# Mutating a minibinder against an NlpC/P60 domain

The target is an NlpC/P60 domain-containing protein from Alphaproteobacteria.

Target sequence: MNQLIFFENITMITINARIVAEARSFLNTPFHLQGRKKGIGVDCIGLIIGVAESLTIYSKQGGLIKDYDILNYSIFDGTQYLKKKLTQHLEETNFLNLGNIVLFQGLPNSYHLGIIADYSTENFSLIHACISRSKVVEHRLTDELKNKIIKIYQFVNRG

Starting design, a 63-residue minibinder: DEEIFIYFGQDEDPDAKIILTDKKTGKKYTIRKTREYIESPGYRDLVEYFENVGYEVSVEYVN

The two are predicted to dock like this:
Amino acid sequence: MNQLIFFENITMITINARIVAEARSFLNTPFHLQGRKKGIGVDCIGLIIGVAESLTIYSKQGGLIKDYDILNYSIFDGTQYLKKKLTQHLEETNFLNLGNIVLFQGLPNSYHLGIIADYSTENFSLIHACISRSKVVEHRLTDELKNKIIKIYQFVNRG
Amino acid sequence: DEEIFIYFGQDEDPDAKIILTDKKTGKKYTIRKTREYIESPGYRDLVEYFENVGYEVSVEYVN
Repeated sequence: MNQLIFFENITMITINARIVAEARSFLNTPFHLQGRKKGIGVDCIGLIIGVAESLTIYSKQGGLIKDYDILNYSIFDGTQYLKKKLTQHLEETNFLNLGNIVLFQGLPNSYHLGIIADYSTENFSLIHACISRSKVVEHRLTDELKNKIIKIYQFVNRG
Repeated sequence: DEEIFIYFGQDEDPDAKIILTDKKTGKKYTIRKTREYIESPGYRDLVEYFENVGYEVSVEYVN
């Protein structure tokens, strides 16, 4: 058996799998506006930053994601400002893949952010900090939710 | 109908309704919750968030 090929496959799989596993480790973390602390409180931005911090993920601008202005982002800032920040630090993609970050249209003047996971072999799920559930939750990514997607991002591949 | 809006989990035996009224259009959106949720810190965060993004938040209790 070729061990080099085996290690490469494991590394590629584990990067996306590590992102999903880390996002899942936030499940049931309470929702708190401006929260950035796993187990204590996060908002939808805090989940993304928390995953990036735990996995030591870099911005495409070269520094650690946790160290950029995104930590000073208020959940009350508008969707266009959030898109600008996400685009500055993450790669845009047109594909739903495990570990990708999805920006959804909420009610008018609101938005939602989540991380794509594997609900089943044929279905995606969404992990997100849900204000109306007061915690980080995971549920099926329905076709109705897919129709509300504004942008899809992925963490920078250091490959 | 539970997936209409991805932040709005409806409770399974609700005895209250949270009503979000868009201040610009008057359009209303509802979330069915329990009285326990209304008394929780989570409700206060929900109120703070939606008021800041342009909604009036009110509650109706179901008898």

All structures and outcomes here are computed, and none is confirmed by experiment.

The binder starts out leaning on its second helix. There, D45 and E48 rest against target L33, L46 against target I131 and S132, and N52 against target F76, while Y49 nestles among target L33, I75, F76, S110 and I131. From the binder's strands, Y29 and Y55 meet target L107. Binder K33, Y37 and Y55 hydrogen-bond to the target backbone at S132, I131 and P108, respectively.

Each mutant is built on and compared with the parent sequence, meaning the best design so far.

## Y7D and G9K

For this binder, Y7D with G9K is predicted to be binding-neutral. Both lie in the N-terminal loop. Y7 has no steady contact, and D7 only grazes target C130 and S132. K9 skims target R133, much as glycine does. Neither new charge finds a partner, and the parent sequence stays.

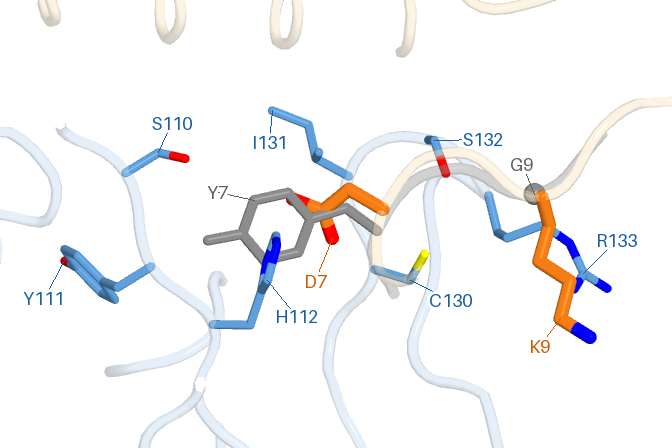
Y7D and G9K near target C130, S132 and R133, with old side chains gray, new ones orange and target residues blue. These views use one predicted model apiece and draw its polar contacts as dashes; the text goes by what most predictions agree on, which may be fewer bonds.

## I4V and F5V

For the I4V/F5V mutant, predicted affinity holds steady. In the same loop, position 4 exchanges a faint touch on target K148 for packing against target L107, and the previously unengaged position 5 brushes target E144 and K148. The larger side chains seem to contribute little at this stage. Neither mutation is kept.

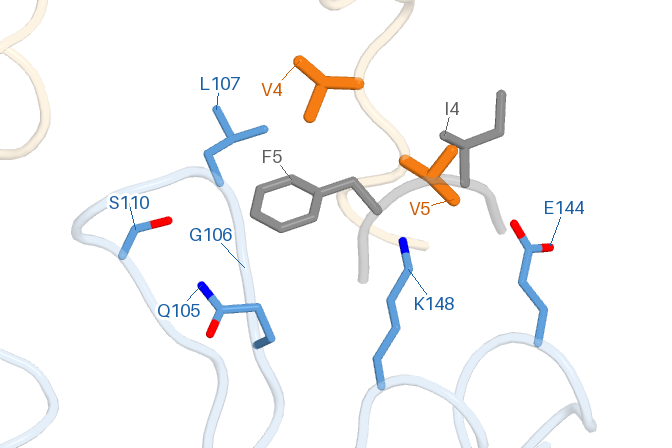
I4V and F5V with target L107, E144 and K148.

## E3V, Y7R, G9W and F50W

With E3V, Y7R, G9W and F50W, predicted binding deteriorates sharply versus the parent sequence. Beforehand, loop residues E3 and Y7 have no steady partners, G9 skims target S132 and R133, and helical F50 grazes target L107. The mutant cannot be placed confidently, so contacts offer no explanation. It is discarded.

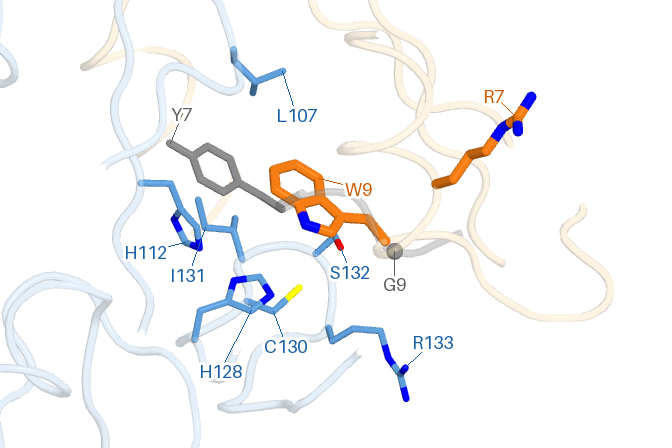
G9W and Y7R near target H112, S132 and R133.

## G9A and V53L

The G9A and V53L mutations are predicted to compromise affinity and are dropped. A9 keeps glycine's faint contacts. On the second helix, V53 only brushes target N109, whereas leucine presses against target S110. A larger hydrophobic group may suit this polar edge poorly, though G9A could also contribute.

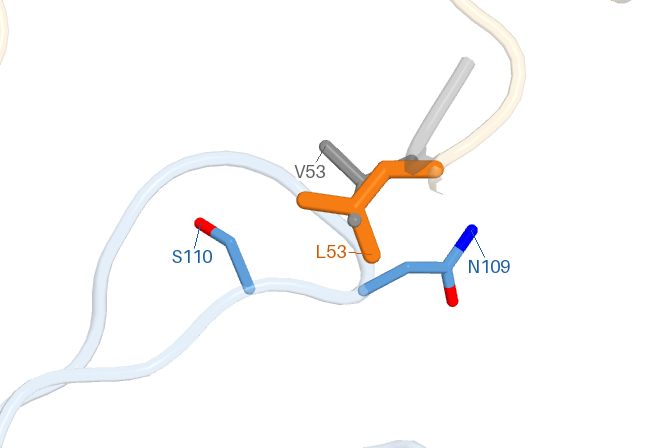
V53L beside target N109 and S110.

## G42L and Y49Q

For this binder, G42L with Y49Q is predicted to hinder binding severely. No reliable pose emerges, and the pair is rejected. Glutamine probably cannot replace the broad ring that Y49 sets among target L33, I75, F76 and I131. Leucine also adds bulk where helical G42 passes close to target S134.

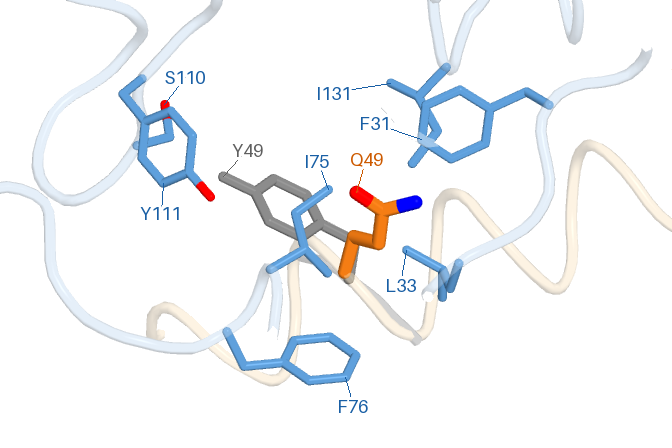
Y49Q, overlaid on the parent's pose, among target L33, I75, F76 and I131.

## Y7D, F8D, Y29D and E48K

For the Y7D/F8D/Y29D/E48K mutant, predicted affinity declines. Its placement is uncertain, and it is set aside. Y7D has appeared in a neutral mutant, which points toward the other mutations. F8 only grazes target C130 and S132, but Y29 and E48 lie against target L107 and L33. Aspartate would be a poor partner for the L107 side chain.

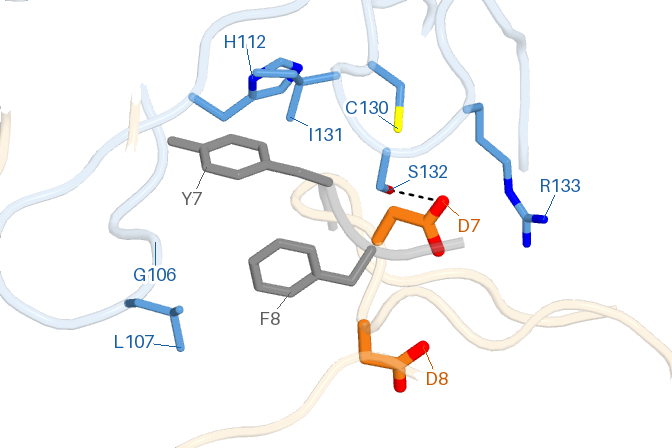
Y7D and F8D near target C130, I131 and S132.

## E3K, D45N, L46H and Y55H

With E3K, D45N, L46H and Y55H, predicted binding falls far below that of the parent sequence, which stays. No dependable pose is found. E3 has no steady contact to lose, but D45, L46 and Y55 meet target L33, I131 and L107, respectively. The more polar histidines may cover those hydrophobic surfaces poorly.

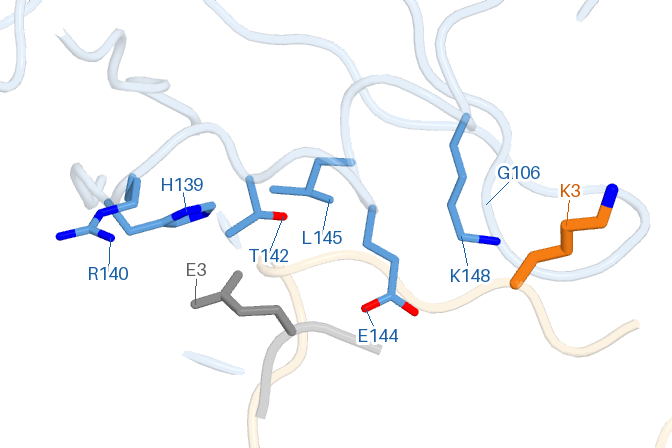
E3K, overlaid on the parent's pose, near target E144, L145 and K148.

## Y7K and E48Q

The Y7K and E48Q mutations are predicted to boost affinity, and this mutant becomes the parent sequence. Where tyrosine has no steady contact, K7 forms a salt bridge with target E144. Q48 keeps target L33 and adds target F76. Binder I4 now reaches target E144, and F5 settles against target F104 and H112. Recruiting the loop plausibly helps, though the mutations' effects cannot be separated.

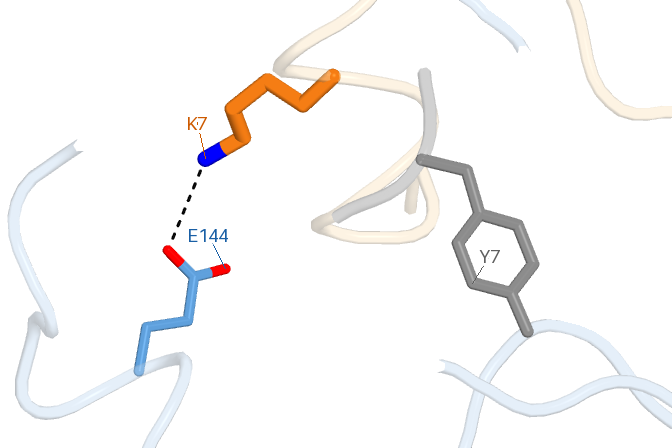
Y7K and target E144, with the old binder overlaid on the new pose.

## F8I and P14Y

For this binder, F8I with P14Y is predicted to help binding, and both are carried forward. F8 now lies against target H139 and L145, and isoleucine retains only H139. Loop position 14 has no steady contact before or after. Binder Q10 gains a backbone hydrogen bond to target R133, so an adjusted loop shape may matter, but the direct contacts do not explain the gain.

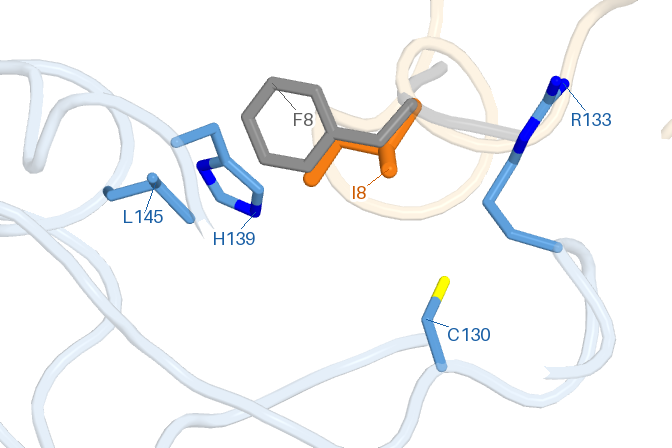
F8I near target R133, H139 and L145.

## I8K and V53I

For the I8K/V53I mutant, predicted affinity declines steeply, so it is discarded. K8 loses the contact with target H139, and binder E3 and I4 lose packing too. I53 adds target F76 and S110 to valine's contact with N109. The added helix contacts apparently cannot offset a loosened loop, and may themselves reflect crowding.

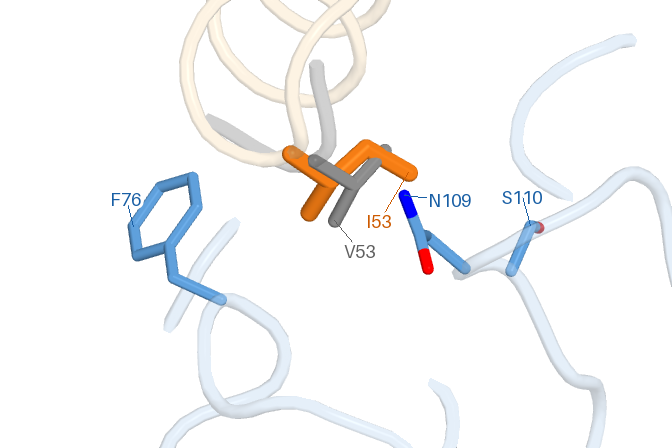
V53I with target F76, N109 and S110.

## K33R and D45N

With K33R and D45N, predicted binding deteriorates greatly, and the parent sequence stays. On the second strand, arginine keeps lysine's hydrogen bond to the target S132 backbone and its awkward proximity to positively charged target R133. N45 still rests on target L33, but swaps aspartate's hydrogen bonds to target H32 and the L33 backbone for one to the F31 backbone. Asparagine's amide may fit this site less well than a carboxylate, although K33R could share responsibility.

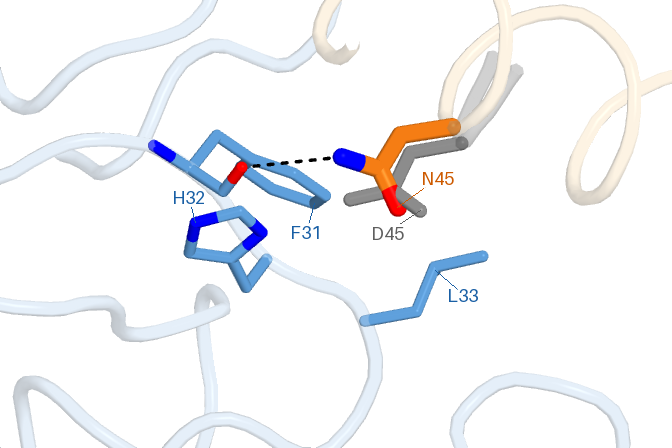
D45N beside target F31, H32 and L33.

## K7E, G9W, Q48E and F50Y

The K7E, G9W, Q48E and F50Y mutations are predicted to boost affinity, giving a new parent sequence. Position 7 leaves target E144 for a different site. There, glutamate fits against target G106, H112 and I131 and hydrogen-bonds to S110, H112 and the L107 backbone, while its own backbone bonds to target S132. W9 lies against target R133, and its backbone hydrogen bond moves from R133 to S132.

Binder F5 shifts to target L107, and I6 takes up target F104 and H112. On the helix, the restored E48 still meets target L33, while Y50 touches target L107 more lightly than phenylalanine does. The reseated loop is the likely benefit, with no single mutation isolated. G9W also appears in an earlier losing mutant, so context seems to matter.

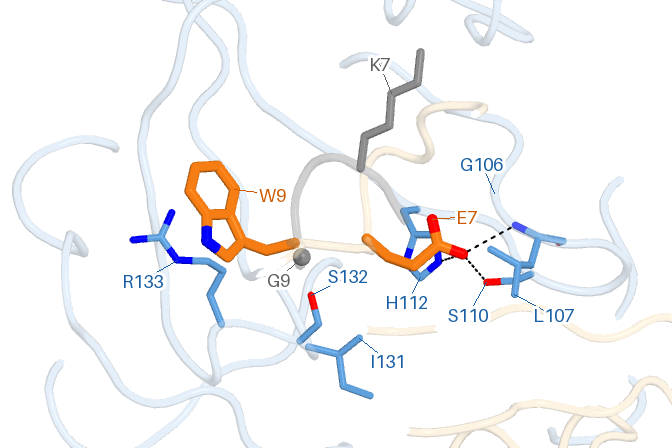
K7E and G9W with target S110, H112, S132 and R133, the old binder overlaid on the new pose.

## I4F, K33P, L46R and V53A

For this binder, I4F, K33P, L46R and V53A together are predicted to hinder binding badly, and they are rejected. The original residues meet target L145, S132, I131 and N109, respectively, whereas the mutant has no trustworthy pose. Proline could disrupt the binder's strand, and arginine would bring a charge to hydrophobic target I131.

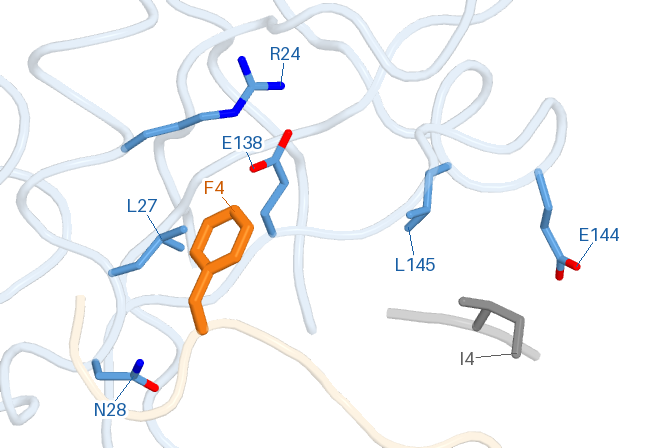
I4F, overlaid on the parent's pose, near target E144 and L145.

## I6F and Y37A

For the I6F/Y37A mutant, predicted affinity drops sharply, and neither mutation is kept. F6 retains isoleucine's contacts with target F104, H112, L126 and H128 and adds L145. On the first helix, alanine loses Y37's light touch on target I131, S132 and S134. Binder E7 and K33 also lose packing. The ring at position 6 may displace its neighbor, or Y37 may support the interface indirectly.

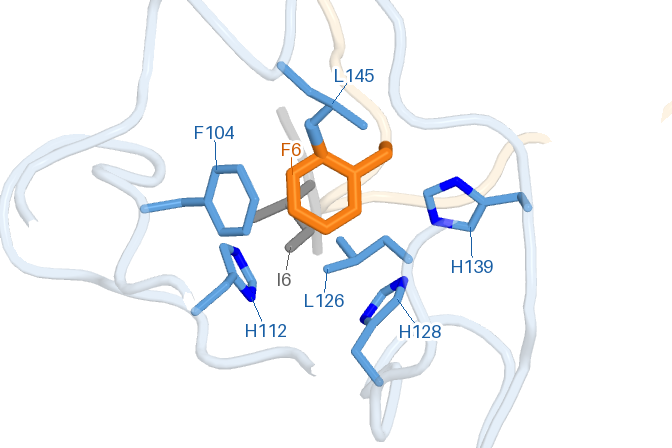
I6F among target F104, H112, L126, H128 and L145.

## F5Y and N52P

With F5Y and N52P, predicted binding is far weaker than for the parent sequence, which stays. Y5 keeps phenylalanine's contacts with target G106 and L107. P52 meets target F76, where N52 now has no steady contact, but proline lacks the backbone NH a helix needs and may distort it. Despite some gains elsewhere, binder E7 loses its hydrogen bond to target H112, and Y55 leaves target L107.

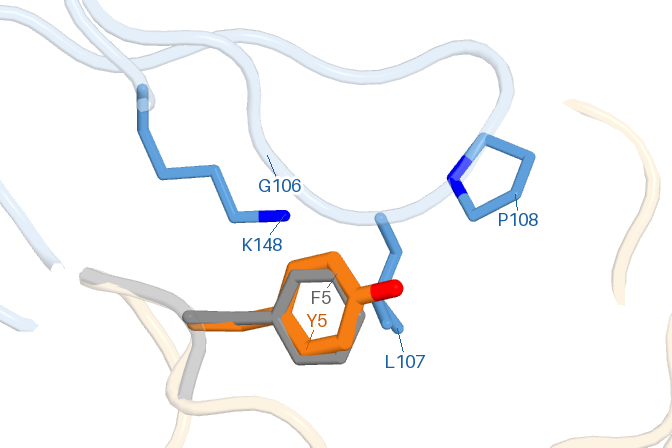
F5Y beside target G106 and L107.

## I6D and I8F

The I6D and I8F mutations are predicted to compromise affinity heavily and are dropped. F8 preserves isoleucine's current contact with target L107, but D6 abandons the pocket around target F104 and L126. Binder E3, I4 and F5 lose contacts as well. Burying a carboxylate among nonpolar groups is costly, which makes I6D the likelier cause.

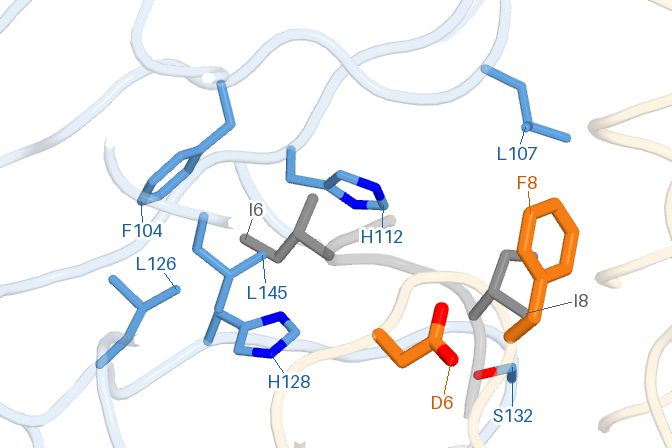
I6D and I8F near target F104, L107, H112 and L126.

## G42A and Y55M

For this binder, G42A with Y55M is predicted to hinder binding greatly, so the parent sequence stays. A42 grazes target S134 just as glycine does. M55 touches target P108, but loses tyrosine's hydrogen bond to that backbone and its packing on target L107. Binder E3's salt bridge to target K148 also goes. Methionine has neither ring nor hydroxyl, a plausible reason for the loss.

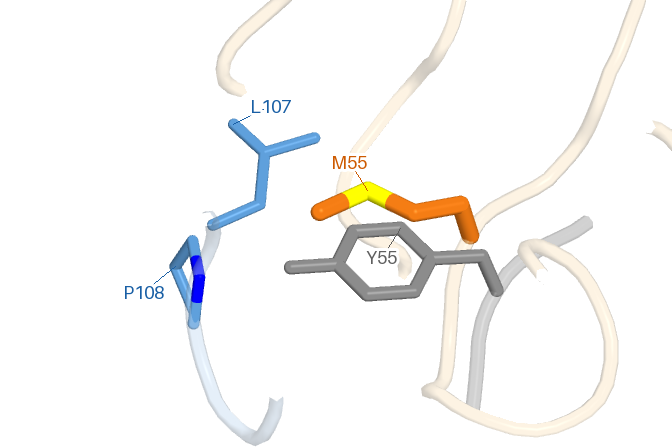
Y55M beside target L107 and P108.

## E3Y, I4M, K33N and Y37E

For the E3Y/I4M/K33N/Y37E mutant, predicted affinity declines steeply, and it is not kept. The pose shifts. Y3 trades the salt bridge to target K148 for packing on target G106, H112 and K148, and M4 loses target L145. N33 keeps the hydrogen bond to target S132 without the packing, while E37 meets target R133. Binder F5 leaves target G106 and L107, and I6 leaves target L126, suggesting an unseated loop.

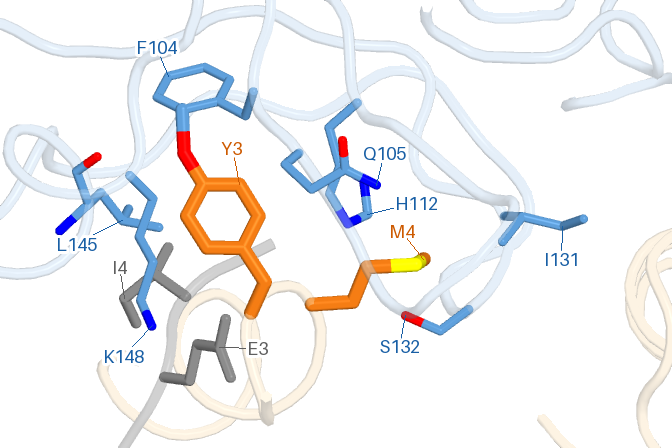
E3Y and I4M near target H112, L145 and K148, with the old binder overlaid on the new pose.

## The resulting design

The best design carries Y7E, F8I, G9W, P14Y and F50Y relative to the start. Its predicted binding is far better, and its interface is modelled with confidence.

Final sequence: DEEIFIEIWQDEDYDAKIILTDKKTGKKYTIRKTREYIESPGYRDLVEYYENVGYEVSVEYVN

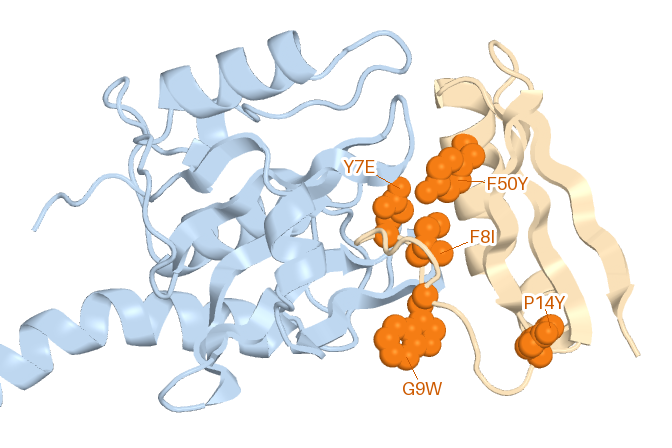
The final complex, with the target pale blue, the binder pale orange and side chains that differ from the start as orange spheres.

## What this target wants from a binder

The predictions favor a well-seated N-terminal loop alongside the original helix and strand contacts. Isoleucine at binder position 6 suits the pocket of target F104, H112, L126 and H128. Glutamate at 7 supplies hydrogen bonds to target S110, H112 and the L107 backbone. Around these, the favored loop has an acid at 3 for target K148, hydrophobic residues at 4, 5 and 8 for target L145 and L107, and tryptophan at 9 against target R133.

On the second helix, the predictions favor D45 for target H32, hydrophobic L46 for target I131, and aromatic Y49 between target L33 and I131. On the strands, they favor Y29 and Y55 over target L107 and P108, with K33 bonding to the target S132 backbone.

They disfavor charge at binder positions 6, 8 and 46, proline within the strand or helix, replacing the interface tyrosines, and extra bulk at 6 or 53. These preferences are inferred from combined mutations, but added contacts alone are a poor guide: several mutants gain them and are still predicted to bind much more weakly.